# Editing a minibinder against a bacterial gamma-glutamylcyclotransferase

The starting design is a helical minibinder of 89 residues that sits mainly against loops of its target, a bacterial gamma-glutamylcyclotransferase.

Target sequence: MDYIYYFAYGSNLNLKQMKIRCPEFKLIKAITLDGYRLIFRSVADIEKDSNSKVEGVIFMISNQDERNLDKHEGVPNIYRKEYFNCIIDNNEESVLYYKMNSAGIGKPTNKYYNAIQEGYLQNNLNISILKDALKYSISNKKEPIFFSAKWRD

Starting design: MDLKEEVEAHIEYIAELYRRKREEGEDTTSLLEAVIELAIGFAGDAPDIDVAEYKRRLREALERGDAEAFLSTLRELYSKAFKVDLSEQ

This is the structural model for those sequences.
């Protein structure tokens, strides 16, 4: 059975939700992804920004987990699959992440933000990055966004 | 929540945003142009969808100020792009 590496930076940082979505996952490590900014388009996205960084977690997930996650992320319509290289156990590995196909900027719901914040705490990530992303997204609001009903307050 | 419910909620969000801007006397043209770009982005490179034709239909509805035709065309495009059966609601 083949596995892939997957970088989570949003709600899948919340291990309870991750277990539901990818029941075969294995937590590998927390990393910092330099040259990217965390941003909210209602839901989380990342984009290139040379002066910023994003923290998240690399998981190992099965092919079945990946198929389930693709459906949950609305691939290829809402999110598309992108990859970066990362050293894992002294080997260069390809790591999947999901990138939004929209450019809108907007505040997440409290329910969604709290789920991510819980994930940050569970994985000992730097909460300042999350709070800065919230501030940036409020200050730079740009309609329309993708509205996610499952995270409605 | 399944994909159909997410897509329906998103379309409702667009309709409400349009309605709010119109009621407040704001220009809706820029909003609907951005909605076209968002919808085309979600449709992507789907081989079974004539995305260019949908873009043309959306732009024509926008240019003649026909919000009902715009939203109906948007629903049709999203139904095909996300492979869900969106109701008339």
């Amino acid at each position: 059975m083949d596995y892939i590496y997957y970088f989570a930076y949003g709600s899948n940082l919340n291990l309870k939700q991750m277990k539901i979505r990818c029941p075969e996952f294995k937590l590998i490590k927390a990393i910092t992804l330099d040259g990217y900014r965390l941003i909210f388009r209602s839901v989380a996205d990342i984009e290139k920004d040379s002066n910023s960084k994003v923290e998240g977690v690399i998981f190992m997930i099965s092919n079945q987990d990946e198929r389930n996650l693709d459906k949950h992320e609305g691939v290829p319509n809402i999110y598309r699959k992108e990859y970066f290289n990362c050293i894992i156990d002294n080997n260069e590995e390809s790591v999947l992440y999901y990138k939004m196909n929209s450019a809108g900027i907007g505040k997440p719901t409290n329910k969604y933000y709290n789920a991510i914040q819980e994930g940050y705490l569970q994985n000992n990530l730097n909460i300042s990055i999350l709070k800065d992303a919230l501030k940036y997204s409020i200050s730079n609001k740009k309609e329309p966004i993708f509205f996610s009903a499952k995270w409605r307050d | 929540m399944d994909l159909k419910e997410e897509v329906e909620a998103h379309i409702e969000y667009i309709a409400e945003l349009y309605r709010r801007k119109r009621e407040e006397g704001e220009d809706t043209t820029s909003l609907l142009e951005a909605v076209i770009e968002l919808a085309i982005g979600f449709a992507g490179d789907a081989p079974d969808i004539d995305v260019a034709e949908y873009k043309r239909r959306l732009r024509e509805a926008l240019e003649r100020g026909d919000a009902e035709a715009f939203l109906s065309t948007l629903r049709e495009l999203y139904s095909k792009a996300f492979k869900v059966d969106l109701s008339e609601q």

The binder's first helix runs along the target from E143 to K150, with binder E6, H10 and Y13 hydrogen bonding to the target backbone. The second helix covers target P144 and sets binder F42 among target N77, I78, N101, S102 and F146. The fourth helix meets target N77 and I78.

All structures and binding outcomes here are computed estimates, and none has been measured.

## Trial 1: D to V at position 45

This edit is predicted to enhance binding. The aspartate, in a binder loop, has no lasting contact with the target, whereas valine rests against target P76 and N77. The added nonpolar contact probably outweighs the loss of binder K21's salt bridge to target E143 and binder L38's contact with target S102. The variant becomes the running best.

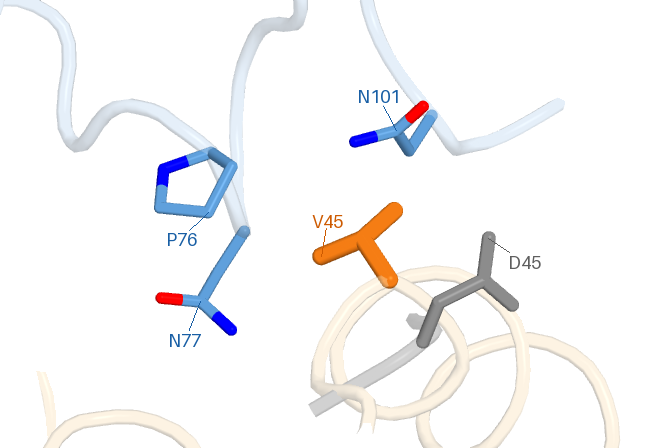
D to V at position 45, with the old side chain in gray, the new one in orange and target P76, N77 and N101 in blue. These views use one predicted model apiece and draw its polar contacts as dashes; a bond that most other predictions lack is treated as absent in the text.

## Trial 2: A to V at position 81

For modelled binding, this edit is harmful. Binder A81, in the fourth helix, hydrogen bonds through its backbone to target N77. The variant cannot be placed reliably, so it is only an inference that branched valine crowds this close approach. Alanine stays.

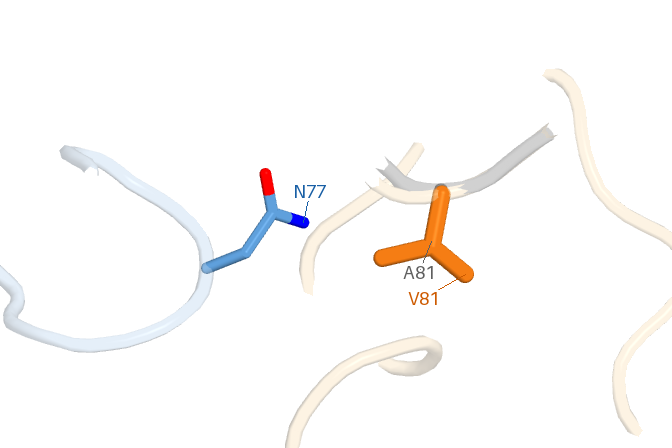
A to V at position 81, beside target N77.

## Trial 3: F to Y at position 42

Computed affinity falls far below that of the running best. Binder F42 nestles against target I78, M100, N101, S102 and F146, and its backbone bonds to N77. The tyrosine variant has no dependable pose, perhaps because this niche offers the added hydroxyl neither room nor a partner. The edit is dropped.

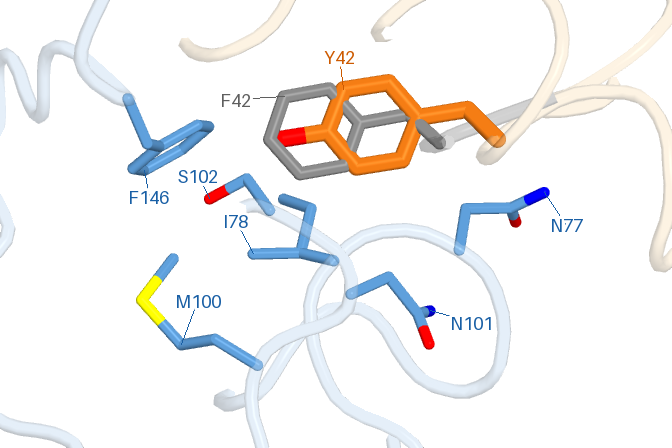
F to Y at position 42, among target N77, I78, M100, N101, S102 and F146.

## Trial 4: H to Q at position 10

This variant is predicted to bind more tightly than the running best. Like histidine, glutamine touches target F146 and hydrogen bonds to the backbone of F147, but it also bonds to the backbone of I145 and leans on F147. Its flexible amide, both donor and acceptor, seems well matched to exposed backbone. Binder K21 regains its salt bridge, while binder I14, A34 and V35 leave target P144. The edit is kept.

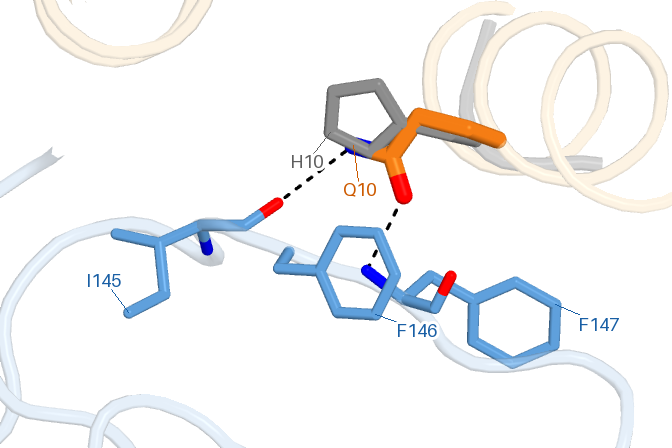
H to Q at position 10, with target I145, F146 and F147.

## Trial 5: L to I at position 38 and V to E at position 45

With these edits, the binder is expected to engage the target far less readily, and its placement becomes uncertain. In the running best, binder L38 lies against target I145 and F146, and binder V45 against target P76 and N77. Altered branching could disturb the first patch and a charge the second, but the effects cannot be separated. Neither edit is kept.

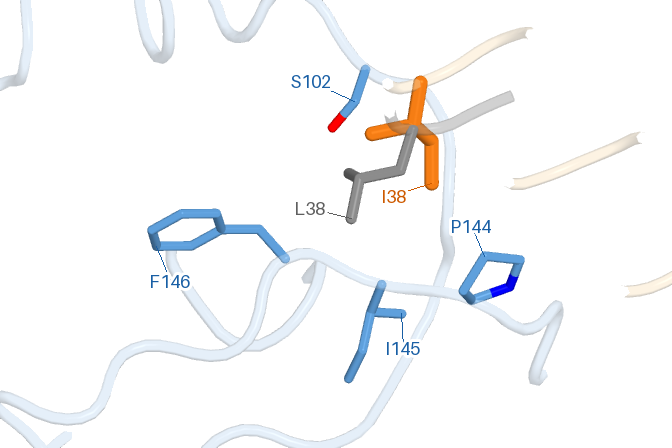
L to I at position 38, with target S102, P144, I145 and F146.

## Trial 6: L to W at position 17 and K to N at position 21

The modelled interaction suffers greatly. On the binder's first helix, L17 touches target P144 and K21 pairs with target E143. Tryptophan may be too bulky, and neutral asparagine cannot form a salt bridge, but there is no trustworthy pose to show which matters. Both edits are discarded.

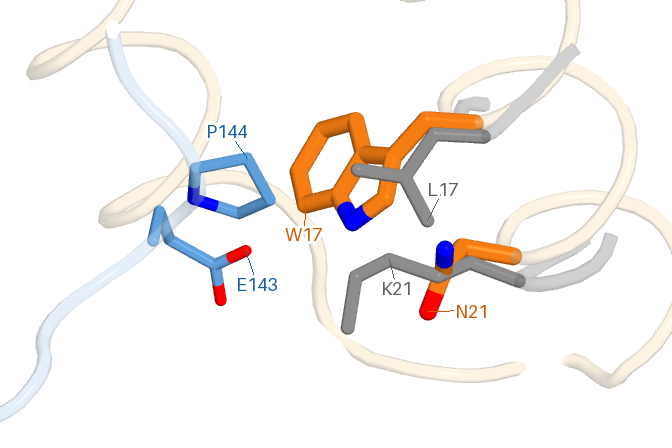
L to W at position 17 and K to N at position 21, laid onto the earlier design's pose near target E143 and P144.

## Trial 7: A to I at position 9

Predicted binding is diminished by this edit. Both residues contact target F147 from the first helix, so the contacts do not explain the decline. Alanine's small size or stronger helix preference may matter, and it is retained.

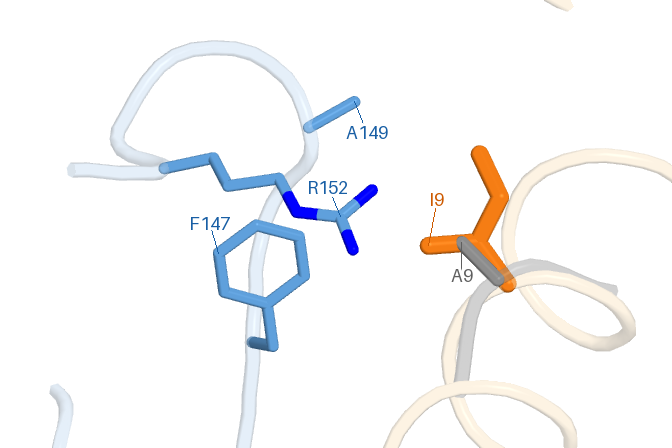
A to I at position 9, with target F147, A149 and R152.

## Trial 8: G to S at position 41

For computed binding, this edit is of little consequence. Glycine, in the second helix, only grazes target N77 and N101, and serine also brushes S102. Binder A34 and V35 regain target P144 while binder L38 loses target I145 and F146, shifts that may offset each other. The running best is unchanged.

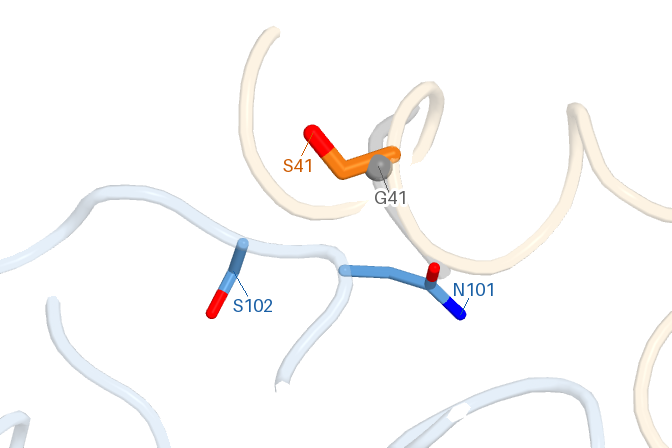
G to S at position 41, near target N101 and S102.

## Trial 9: A to K at position 9

Predicted affinity declines steeply relative to the running best. Alanine fits against target F147, whereas the lysine variant finds no convincing pose. Together with the isoleucine result, this suggests a preference for a small residue, and nearby target R152 may also repel lysine. The edit is dropped.

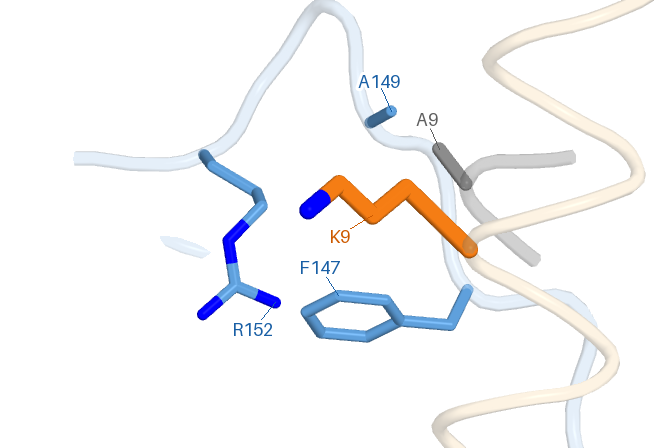
A to K at position 9, with target F147, A149 and R152.

## Trial 10: L to Q at position 38

The modelled complex is much tighter than that of the running best. Leucine rests on target I145 and F146. Glutamine instead lies against target P144 and hydrogen bonds to S102 and the backbone of I145, bridging separate loops. It probably satisfies polar groups that leucine could only cover. Binder Y13 also gains a bond to the target I145 backbone, while binder K21 loses its salt bridge. The edit is carried forward.

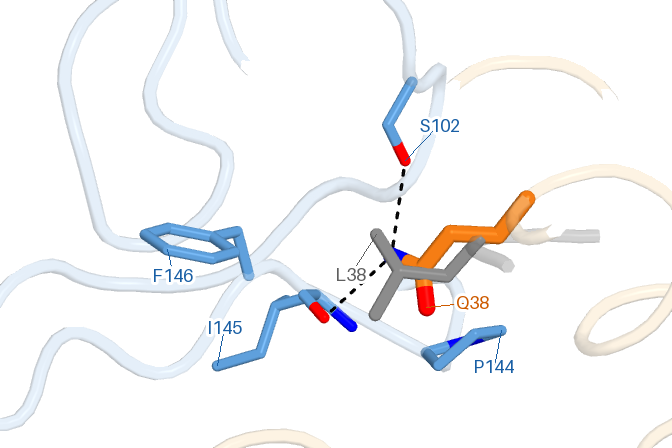
L to Q at position 38, with target S102, P144, I145 and F146.

## Trial 11: R to E at position 20 and A to E at position 52

The binder is now predicted to bind more readily. Binder R20, in the first helix, only skims target E143, and A52, in the third, has no persistent contact. Neither glutamate holds onto the target, so the benefit seems indirect and cannot be assigned to either. Elsewhere, binder M1 reaches target I78, binder E6 meets target F146, and the backbone of binder A9 bonds to target R152. Both edits are kept.

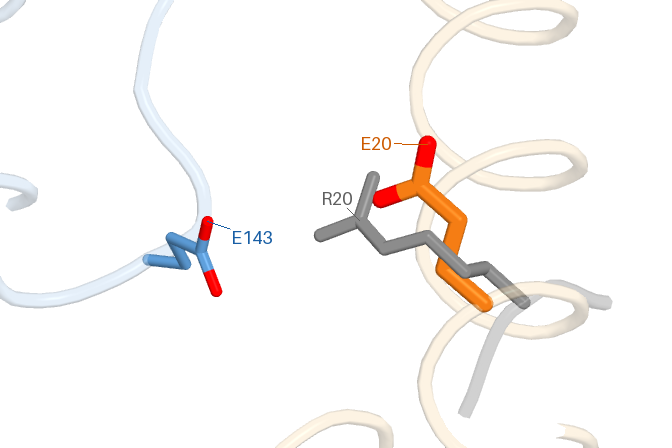
R to E at position 20, near target E143.

## Trial 12: Q to G at position 10

The predicted interaction suffers badly. Glutamine bonds to the backbone of target I145 and F147 and touches F146, whereas glycine scarcely reaches F147. Losing those bonds is the likely cause, and glycine may also loosen the helix. Glutamine stays.

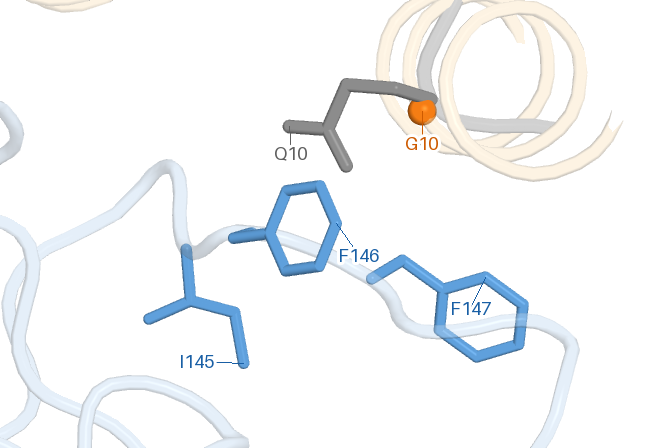
Q to G at position 10, with target I145, F146 and F147.

## Trial 13: M to T at position 1

Computed binding is essentially unaffected. At the binder's N terminus, methionine contacts target H72 and I78, while threonine settles on target A149 and K150. Some first-helix contacts shift too, suggesting that this end has comparable ways to sit. The running best keeps methionine.

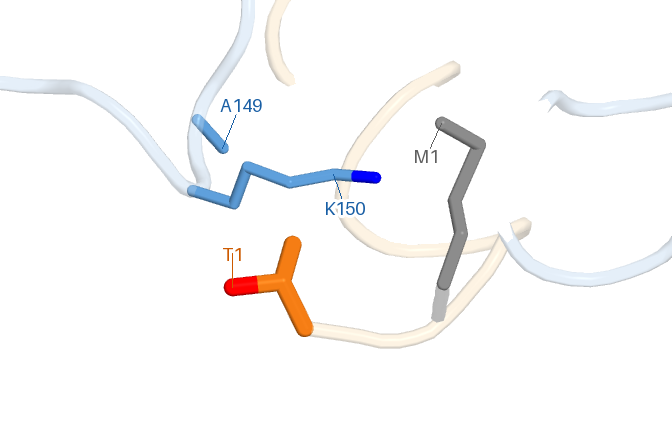
M to T at position 1, with the old binder laid onto the new pose near target A149 and K150.

## Trial 14: Y to M at position 13 and Q to N at position 38

For predicted binding, this pair is very harmful. Binder Y13 spreads over target P144, I145 and F147, and both it and binder Q38 bond to the I145 backbone. Methionine lacks the ring and hydroxyl, and asparagine may be too short to bridge target S102 and I145. The pose is unresolved, and neither edit can be singled out. Both are dropped.

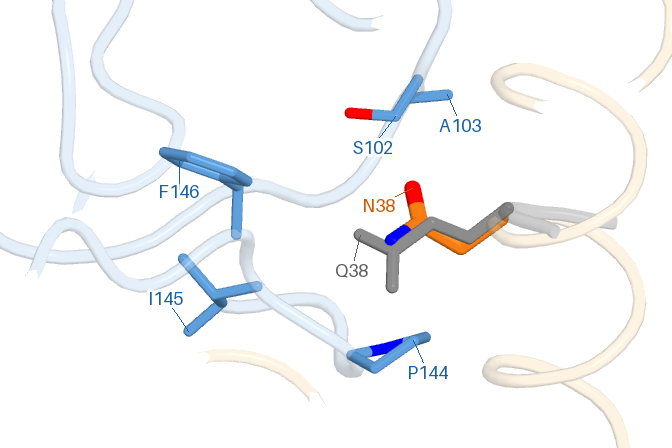
Q to N at position 38, with target S102, A103, P144, I145 and F146.

## Trial 15: G to I at position 41 and A to L at position 81

Modelled affinity drops sharply from the running best. Isoleucine makes firmer contact with target N101 than glycine does, but leucine loses alanine's backbone bond to target N77. The bonds from binder E6 to target K150 and binder A9 to target R152 also disappear. Added bulk at either site may shift the binder. Neither edit is kept.

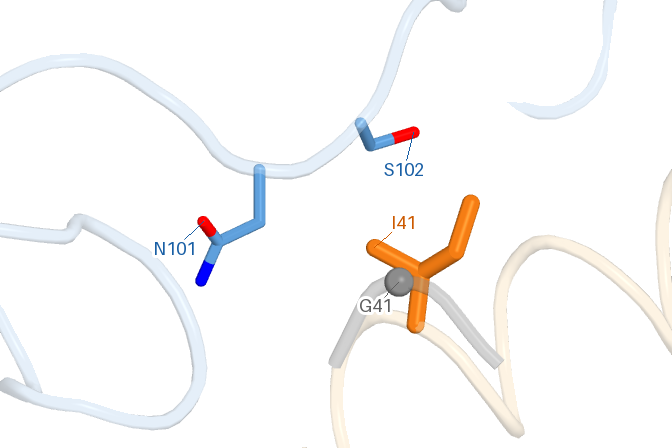
G to I at position 41, near target N101 and S102.

## Trial 16: E to D at position 6 and Q to K at position 10

The computed interaction suffers severely, and no reliable placement emerges. In the running best, binder E6 bonds to target S148 and the backbone of A149 and K150, while binder Q10 bonds to the backbone of target I145 and F147. Aspartate may fall short, and the lysine side chain cannot accept a hydrogen bond, so either could be responsible. Both edits are discarded.

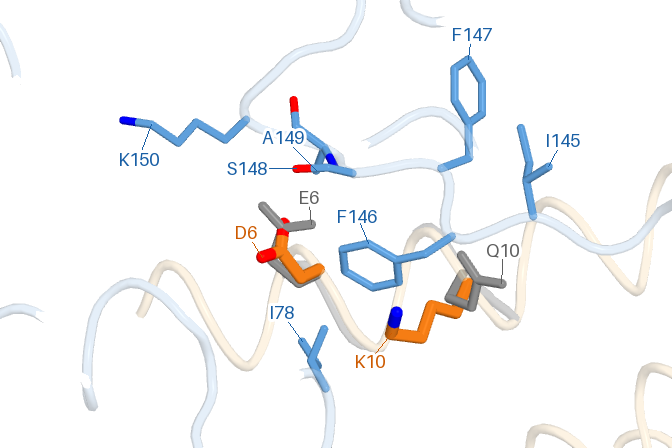
E to D at position 6 and Q to K at position 10, laid onto the earlier design's pose beside target I78 and I145 through K150.

## The resulting design

The overall best is the design from trial 11, which has a confidently modelled interface and is predicted to bind far better than the start. It carries H to Q at position 10, R to E at position 20, L to Q at position 38, D to V at position 45 and A to E at position 52.

Final design: MDLKEEVEAQIEYIAELYREKREEGEDTTSLLEAVIEQAIGFAGVAPDIDVEEYKRRLREALERGDAEAFLSTLRELYSKAFKVDLSEQ

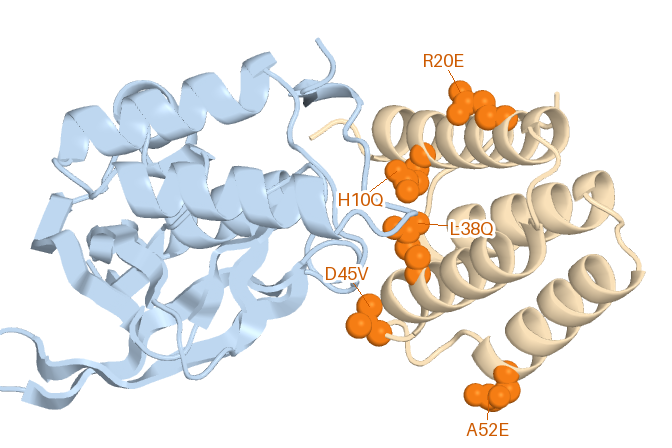
The whole final complex, with the target in pale blue, the binder in pale orange and side chains that differ from the start as orange spheres.

## What this target wants from a binder

The predictions favor side chains that hydrogen bond to the target backbone between I145 and K150. Glutamine at binder positions 10 and 38 has the clearest support, each from a single edit. Binder E6 and Y13 bond to the same stretch, though each is changed only alongside another edit.

Around target P76 to I78, the predictions favor nonpolar contact from phenylalanine at binder position 42 and valine at 45. Alanine is preferred at binder positions 9 and 81, while position 1 tolerates threonine and 41 tolerates serine. Glutamates at 20 and 52 help as a pair, and a salt bridge to target E143 appears dispensable.

The changes to avoid, by these predictions, are a ring hydroxyl at binder position 42, larger residues at 9 or 81, and glycine at 10. Paired edits also cast doubt on shortening the side chains at 6 or 38, removing the ring at 13, adding bulk at 17 or 41, and placing a charge at 10 or 45.